Engineer: The target is a site-specific integrase from Acinetobacter baumannii: MLDREILLKKWLDEYLLANKSNETIYTLKNSLNLFFEYTNLALEEIEASDIRTFIAYRAQNGVGVSPLKKNISAIRTFFHYLTKEKLI

The starting antibody Fv, with heavy (HC) and light (LC) chains each numbered sequentially, is: VH: QVQLVQSGAEVKKPGASVKVSCKAFGYTFGSLVMHWVRQAPGQGLEWVGWINLNSGETNYAQKFQGRVTMTRDTSISTAYMELSRLRSDDTAVYYCARPYGDRSNRIIWGQGTMVTVSS VL: DIQMTQSPSSVSASVGDRVTIACRASESIGFYVNWYQQRPGKAPQLLIYAADYRPSGVPSRFSGSGSGTDFTLTINSLQPEDFATYYCQQGFDQPLTFGGGTKLEIK

A model of the two together, with the target as the first chain:
């Protein structure tokens, strides 16, 4: 069973080591924390449909398309990282 | 279970104002917006705007900017929509609606309030 | 403003029929489309969100499809309670806008 918070921290630390801005790292962290507050699914169980359902929920709560695109990008990039590192 | 109950029907003359209330019953989870949507007799649905029930922040369709004011009173779990300088083409049923406060992705609607503006 | 053009404006069908309702957006809106059902004298109810997902409690005979500009709602095996008016709605940009509606009547 993979710990979501440990893996999220590991991923974000790679951005810190690459000298990405604190604002960039905060945006990525916030997007993933919002997603993890929305769902309790294990990382290996999460599918593209779960991301889309989350985004629809945020849109229903008045979030505009520009922040929603950032949420999608952050979540997809994190799962790309997990797949590339063979952690899922 | 969340239920939205709206105030009763109103008959107004052109130039008057109307204030419709929408009271929430039952537990709601999280910070959510309340949408207002209207429907003229025999016509389709038209979005008026939303209010964030936690912060009080509002967003109105441009068509209503300057004539609509949305407010809420958290102590009695009630949201309000006030429309001023009424015209005959403001005659409609006015609905409040909000997302259900969990991952069910449902939307809860009030029963609607008929506002009739007659000259 | 994003315009939602819905067709047909009405359709007459029998219990057990399959009905498809179309909605076209004036610009690409991804998957940000909801479908609503409204029975006479009642408030609308959410039927489909994010183009093709059903909220809890919506029967599986209702399905949505599409992305970008072209969307459809399909009702398989119509039931007596399905005779109502149906609206699409874009949630991509404000003001939120609805299609003109499709009235589904019993033949």
């Amino acid at each position: 069973m993979l710990d979501r918070e440990i893996l999220l921290k590991k991923w974000l630390d790679e951005y810190l080591l690459a000298n990405k801005s604190n604002e960039t790292i905060y945006t990525l962290k916030n997007s993933l924390n919002l997603f993890f507050e929305y769902t309790n699914l294990a990382l290996e169980e999460i599918e593209a449909s779960d991301i889309r359902t989350f985004i629809a929920y945020r849109a229903q709560n008045g979030v505009g398309v520009s922040p929603l695109k950032k949420n999608i990008s952050a979540i997809r990039t994190f799962f790309h990282y997990l797949t590339k590192e063979k952690l899922i | 279970q969340v239920q939205l109950v709206q105030s009763g029907a109103e008959v107004k003359k052109p130039g008057a104002s109307v204030k419709v209330s929408c009271k929430a019953f039952g537990y709601t989870f999280g910070s959510l917006v309340m949408h207002w949507v209207r429907q003229a007799p025999g016509q389709g649905l038209e979005w008026v705007g939303w209010i964030n029930l936690n912060s009080g922040e509002t967003n109105y369709a441009q068509k209503f900017q300057g004539r609509v004011t949305m407010t809420r009173d958290t102590s009695i779990s009630t949201a309000y929509m006030e429309l001023s300088r009424l015209r005959s083409d403001d005659t409609a049923v006015y609905y409040c609606a909000r997302p259900y406060g969990d991952r069910s992705n449902r939307i809860i609607w009030g029963q609607g309030t008929m506002v009739t503006v007659s000259s | 403003d994003i315009q939602m053009t819905q067709s047909p404006s009405s359709v007459s069908a029998s219990v057990g029929d399959r009905v498809t309702i179309a909605c076209r957006a004036s610009e690409s809106i991804g998957f940000y489309v909801n479908w609503y059902q409204q029975r006479p004298g009642k408030a609308p109810q959410l039927l489909i969100y994010a183009a093709d997902y059903r909220p809890s409690g919506v029967p599986s005979r209702f399905s949505g499809s599409g992305s970008g500009t072209d969307f459809t709602l399909t009702i398989n095996s119509l039931q007596p309670e399905d005779f109502a008016t149906y609206y699409c709605q874009q949630g991509f940009d404000q003001p939120l806008t609805f299609g003109g509606g499709t009235k589904l009547e019993i033949k």

Analyst: Every structure and effect on binding here is computed rather than measured.

Engineer: Would HC R103G and N105G with LC Q94I improve our hit?

Analyst: No, a predicted setback. CDR-H3 loses polar side chains to flexible glycines, and CDR-L3 trades an amide for a hydrocarbon. Neither the start nor this variant docks reliably, so contacts can't explain it.

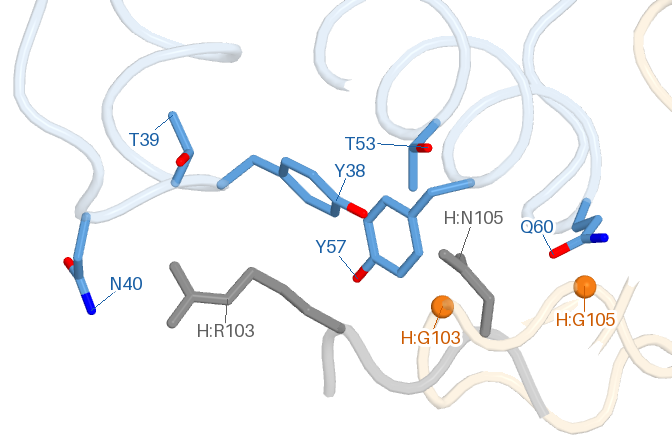
HC R103G and N105G are shown with old side chains gray, new ones orange, and target residues, including Y38, T53 and Y57, blue. Each close-up shows one of several predicted models, with close polar atoms joined by dashes; the text goes by what most predictions agree on, which may be fewer bonds.

Engineer: Give a verdict on LC Y53W: tighter, looser or the same?

Analyst: Looser, as modelled. This CDR-L2 position gets a larger ring without a hydroxyl, but its partners are uncertain.

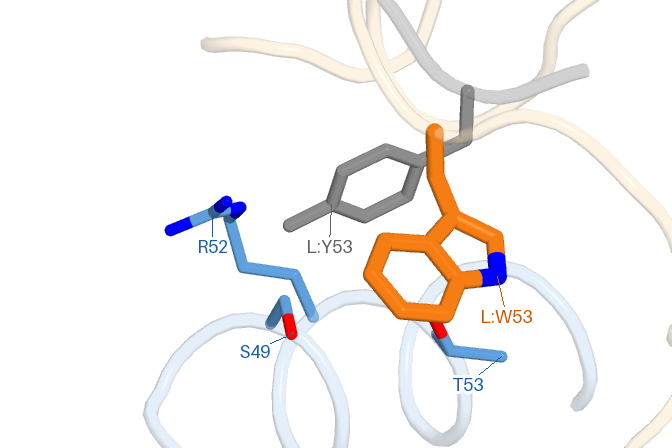
LC Y53W is shown with target S49, R52 and T53.

Engineer: Can I order LC A50D without worrying about losing binding?

Analyst: No, binding is expected to drop. The swap adds negative charge to CDR-L2, with no dependable pose to show what it meets.

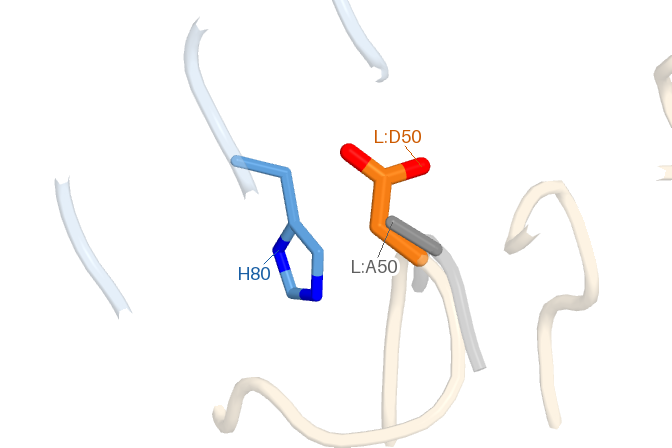
LC A50D is shown with target H80, the parent overlaid on the variant's pose.

Engineer: Is HC P99L with Y100L a gain, a loss or neutral?

Analyst: A predicted loss. Leucines replace a rigid proline and an aromatic ring in CDR-H3. The docking is too uncertain to supply a reason.

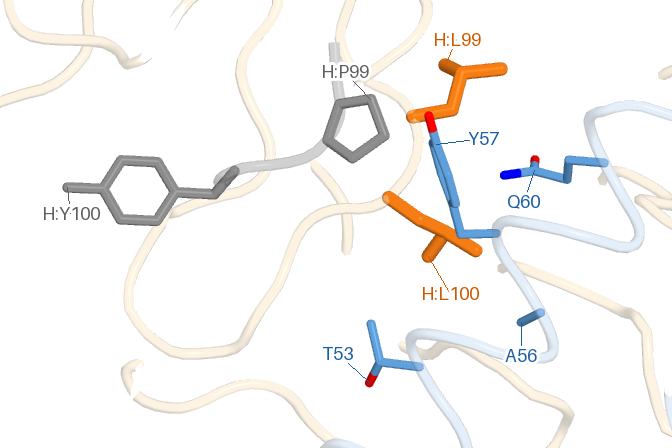
HC P99L and Y100L are overlaid in the variant's pose with target T53, A56, Y57 and Q60.

Engineer: Does HC P99R with LC Y32F tighten or loosen the complex?

Analyst: It loosens the modelled complex. CDR-H3 gains a positive charge and CDR-L1 loses a hydroxyl, again without trustworthy contacts.

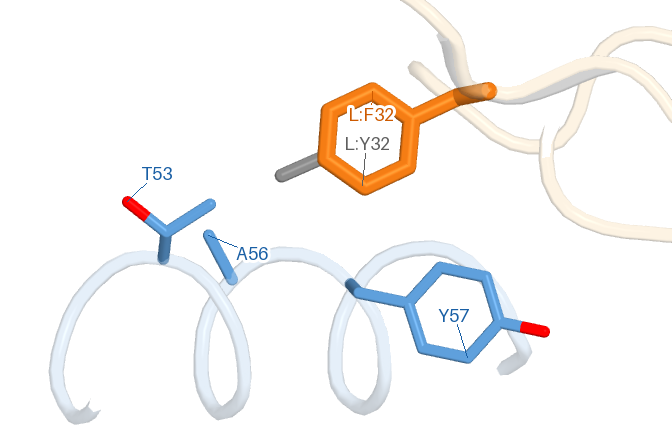
LC Y32F is overlaid in the variant's pose with target T53, A56 and Y57.

Engineer: Is HC W50N a stronger or weaker binder than the parent?

Analyst: Weaker, by prediction. A small amide replaces a broad ring in CDR-H2. Lost hydrophobic surface may matter, though the placement is unresolved.

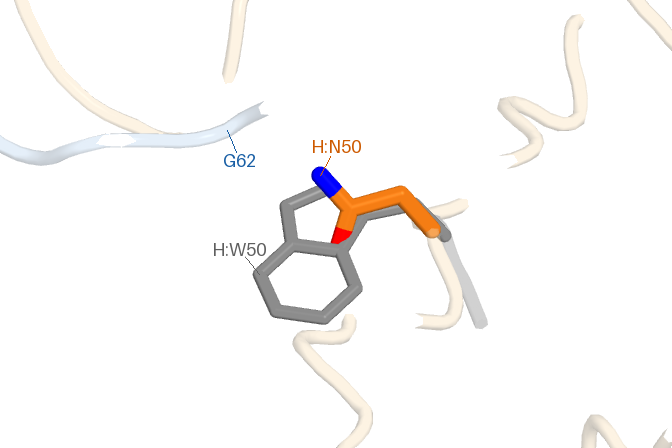
HC W50N is shown with target G62.

Engineer: Would HC S31H and I107H with LC Y53N be an improvement?

Analyst: No, a computed setback. Histidines enter CDR-H1 and CDR-H3, and CDR-L2 loses a ring. With no settled pose, the cause stays open.

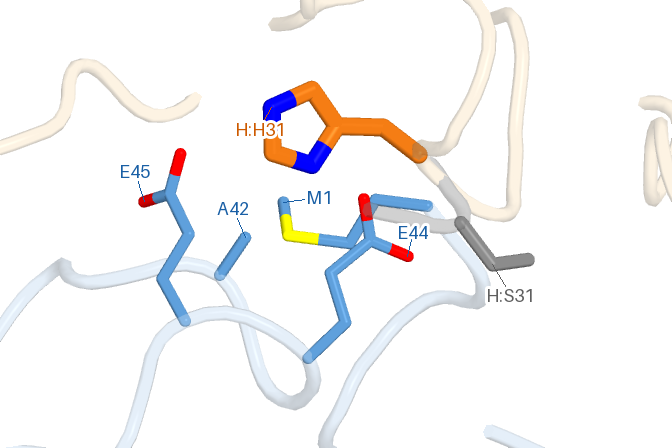
HC S31H is overlaid in the variant's pose with target M1, A42, E44 and E45.

Engineer: What's the verdict on HC P99N with R106E?

Analyst: About the same predicted binding. Removing the proline and reversing a charge in CDR-H3 leaves the docking uncertain. The start remains the parent.

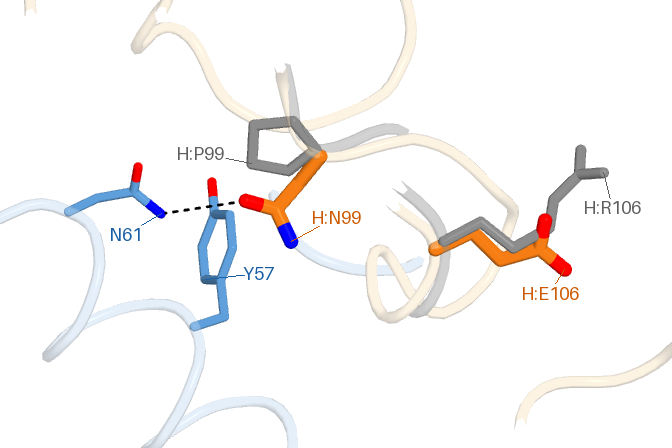
HC P99N and R106E are overlaid in the variant's pose with target Y57 and N61.

Engineer: Can I order HC S31D with R103Y without losing binding?

Analyst: Yes, predicted binding improves greatly, and this becomes the parent. There is now a credible pose: HC Y103 in CDR-H3 rests against target Y38 and Y57, while HC D31 in CDR-H1 only grazes target N61. That aromatic patch plausibly suits tyrosine better than arginine, though neither swap is tested alone.

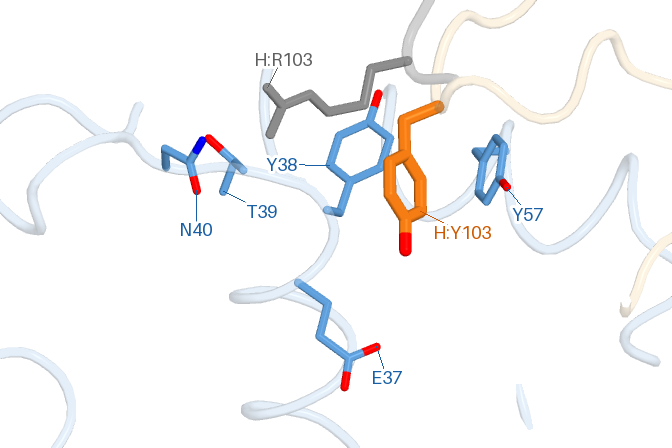
HC R103Y is shown with target residues including E37, Y38 and Y57.

Engineer: Label HC N105E with LC A50V: gain, loss or neutral?

Analyst: A large predicted loss. HC N105 hydrogen-bonds to target Y38 and the T53 backbone and lies against Y57; glutamate holds no lasting contact. HC Y103 loses its aromatic partners too. The LC valine adds target T53 to alanine's contact with R52. I suspect the glutamate, which cannot donate hydrogen bonds as asparagine does, but the swaps come together.

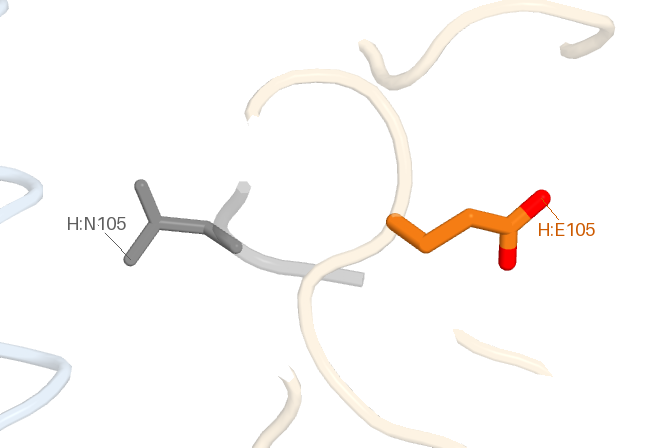
HC N105E is overlaid in the variant's pose, with no target residue near enough to draw.

Engineer: Do LC F31M, A50K and Y53F tighten or loosen the complex?

Analyst: They loosen the modelled complex greatly, and the pose becomes unreliable. In the parent, each position touches target R52, with LC Y53 also reaching target S49 and T53. Lysine beside that arginine may be repelled, and losing the LC F31 ring could also hurt.

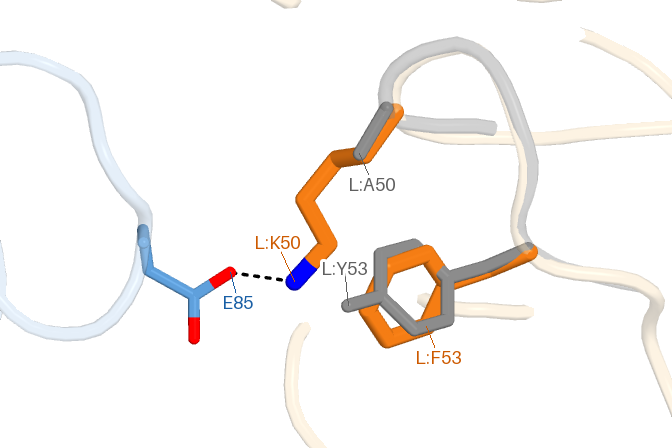
LC Y53F and A50K are overlaid in the variant's pose with target E85.

Engineer: Is HC I107L with LC D52F stronger or weaker than the parent?

Analyst: Far weaker, by prediction. HC I107 sits against target Q60, and LC D52 forms a salt bridge with target R52. Phenylalanine cannot pair with that charge, and leucine branches differently from isoleucine. Either could explain why this variant has no dependable placement.

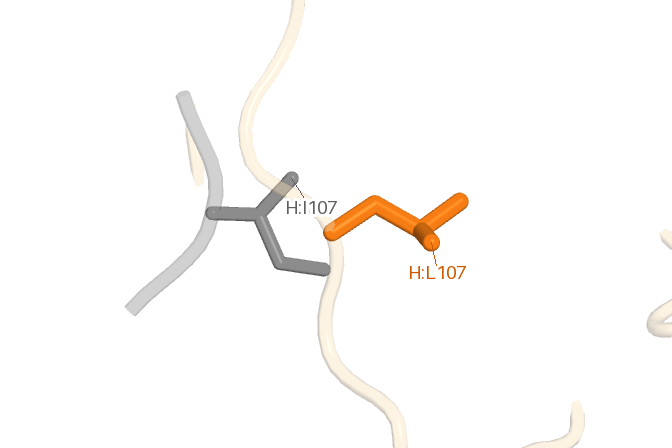
HC I107L is overlaid in the variant's pose, with no target residue within drawing range.

Engineer: Would LC D52Q improve our hit?

Analyst: No, it's a lateral change in the model, so the parent stays. The salt bridge to target R52 becomes a hydrogen bond, while LC Y32 shifts from target R52 and A56 to A59. A neutral polar partner for the arginine appears sufficient.

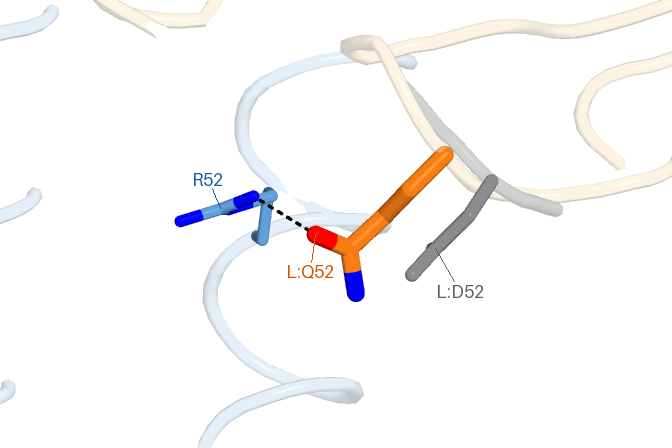
LC D52Q is shown with target R52.

Engineer: And HC P99N alone: tighter, looser or the same?

Analyst: Tighter, as computed, and it carries forward. Proline lies against target Q60 and N61, whereas asparagine meets Y57. The HC V33 backbone gains a hydrogen bond to target N61, though LC A50 eases away from target R52. This swap made little difference earlier alongside HC R106E, so its benefit may depend on an already settled interface.

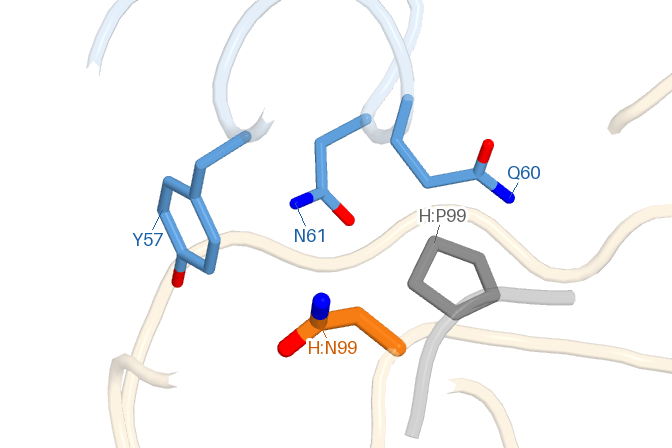
HC P99N is shown with target Y57, Q60 and N61.

Engineer: Can I order HC V33S with N105W and keep binding?

Analyst: No, expected binding falls sharply. HC V33 in CDR-H1 both touches and backbone-bonds target N61, and serine offers less surface. Tryptophan probably cannot reproduce the HC N105 bonds to target Y38 and T53. The new pose is too doubtful to confirm either explanation.

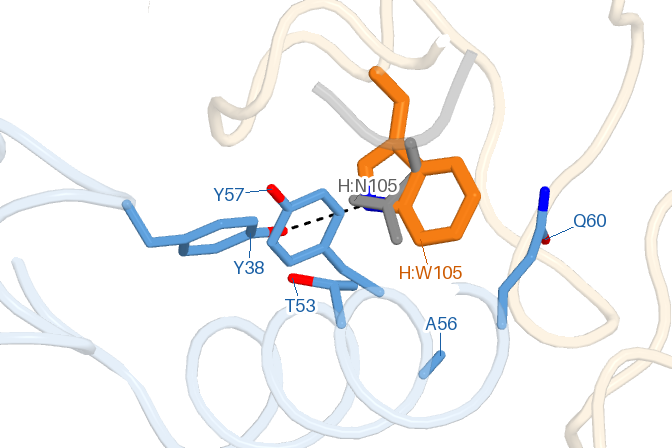
HC N105W is shown with target residues including Y38, T53 and Y57.

Engineer: How would you label LC Y49T with A50Y?

Analyst: A large computed loss. Framework position LC 49 trades contact with target T53 for a hydrogen bond to Q60. The new tyrosine covers target R52, I55 and A56, where alanine made only glancing contact. However, HC N105 loses its bond to target Y38, HC Y103 leaves target E37, and LC F31 leaves target R52. The added bulk may displace more valuable contacts.

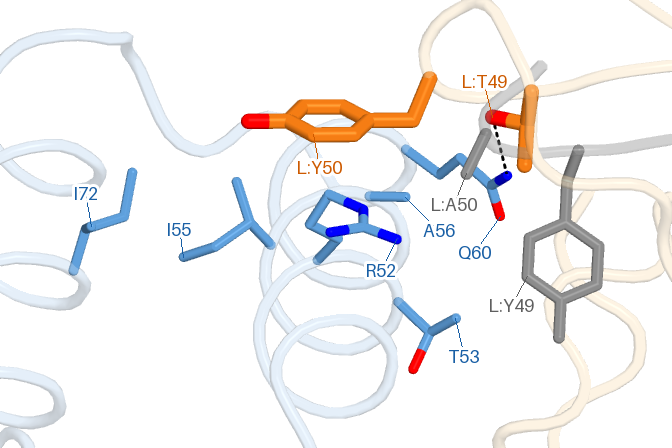
LC Y49T and A50Y are shown with target residues including R52, T53, A56 and Q60.

Engineer: Does LC Y32L with G91I tighten or loosen the complex?

Analyst: It tightens the modelled complex and becomes the parent. Leucine in CDR-L1 keeps target A56, gives up R52 and I55, and adds A59. In CDR-L3, glycine only skims target A59, while isoleucine nestles against A59 and Q60. HC N99 also gains a hydrogen bond to target N61. Together, the aliphatic side chains seem to fit the helix's exposed alanines well.

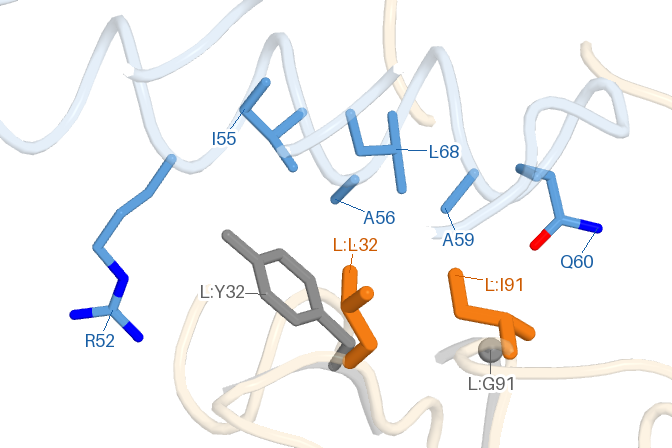
LC Y32L and G91I are shown with target residues including A56, A59 and Q60.

Engineer: Is HC R106E with LC G30L and Y53A stronger or weaker?

Analyst: A stronger predicted binder, and the swaps are kept. HC 106 has no persistent target contact either way. LC L30 just brushes target I72, which glycine did not reach, and LC A53 gives up most of tyrosine's contact with target S49 and T53. Those changes don't explain the gain, which may be indirect: target Y57 exchanges contacts with HC N99 and N105 for packing with HC L32 and a backbone hydrogen bond from HC Y103.

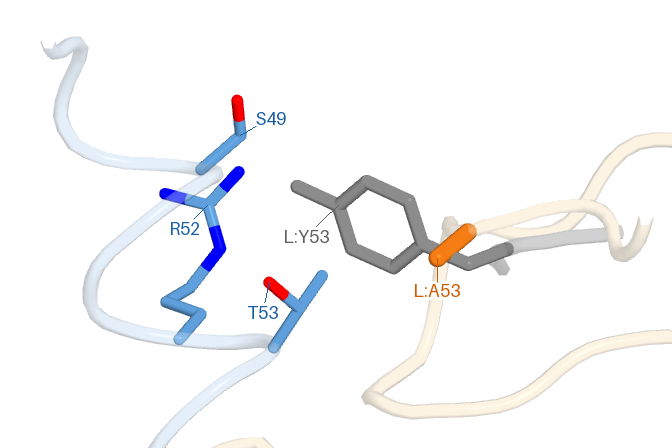
LC Y53A is shown with target S49, R52 and T53.

Engineer: Which variant ranks best overall?

Analyst: That one, with a confident interface and predicted binding far above the start. It carries HC S31D, P99N, R103Y and R106E, plus LC G30L, Y32L, Y53A and G91I: VH: QVQLVQSGAEVKKPGASVKVSCKAFGYTFGDLVMHWVRQAPGQGLEWVGWINLNSGETNYAQKFQGRVTMTRDTSISTAYMELSRLRSDDTAVYYCARNYGDYSNEIIWGQGTMVTVSS VL: DIQMTQSPSSVSASVGDRVTIACRASESILFLVNWYQQRPGKAPQLLIYAADARPSGVPSRFSGSGSGTDFTLTINSLQPEDFATYYCQQIFDQPLTFGGGTKLEIK

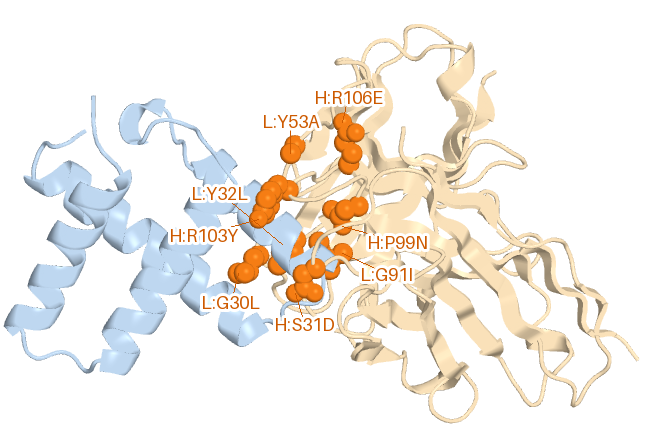
The whole final complex shows the target pale blue, the binder pale orange, and side chains differing from the start as orange spheres.

Engineer: What does this target want from a binder?

Analyst: The predictions favor an aromatic ring at HC 103 against target E37, Y38 and Y57, with small amides nearby: HC N105 bonding to target Y38 and the T53 backbone, and HC N99 to target N61. HC H35 and LC N34 hydrogen-bond to target Q60, while HC V33, W50 and I107 supply nonpolar surface against target N61, G62 and Q60, respectively.

On the light chain, they favor aliphatic residues at LC 32 and 91 over target I55, A56, A59 and Q60. Target R52 suits the LC F31 ring and an acid or amide at LC 52.

They argue against charge or bulk at LC 50, a hydrophobic ring at LC 52, and replacing HC W50 or N105, although most of those warnings come from combined swaps.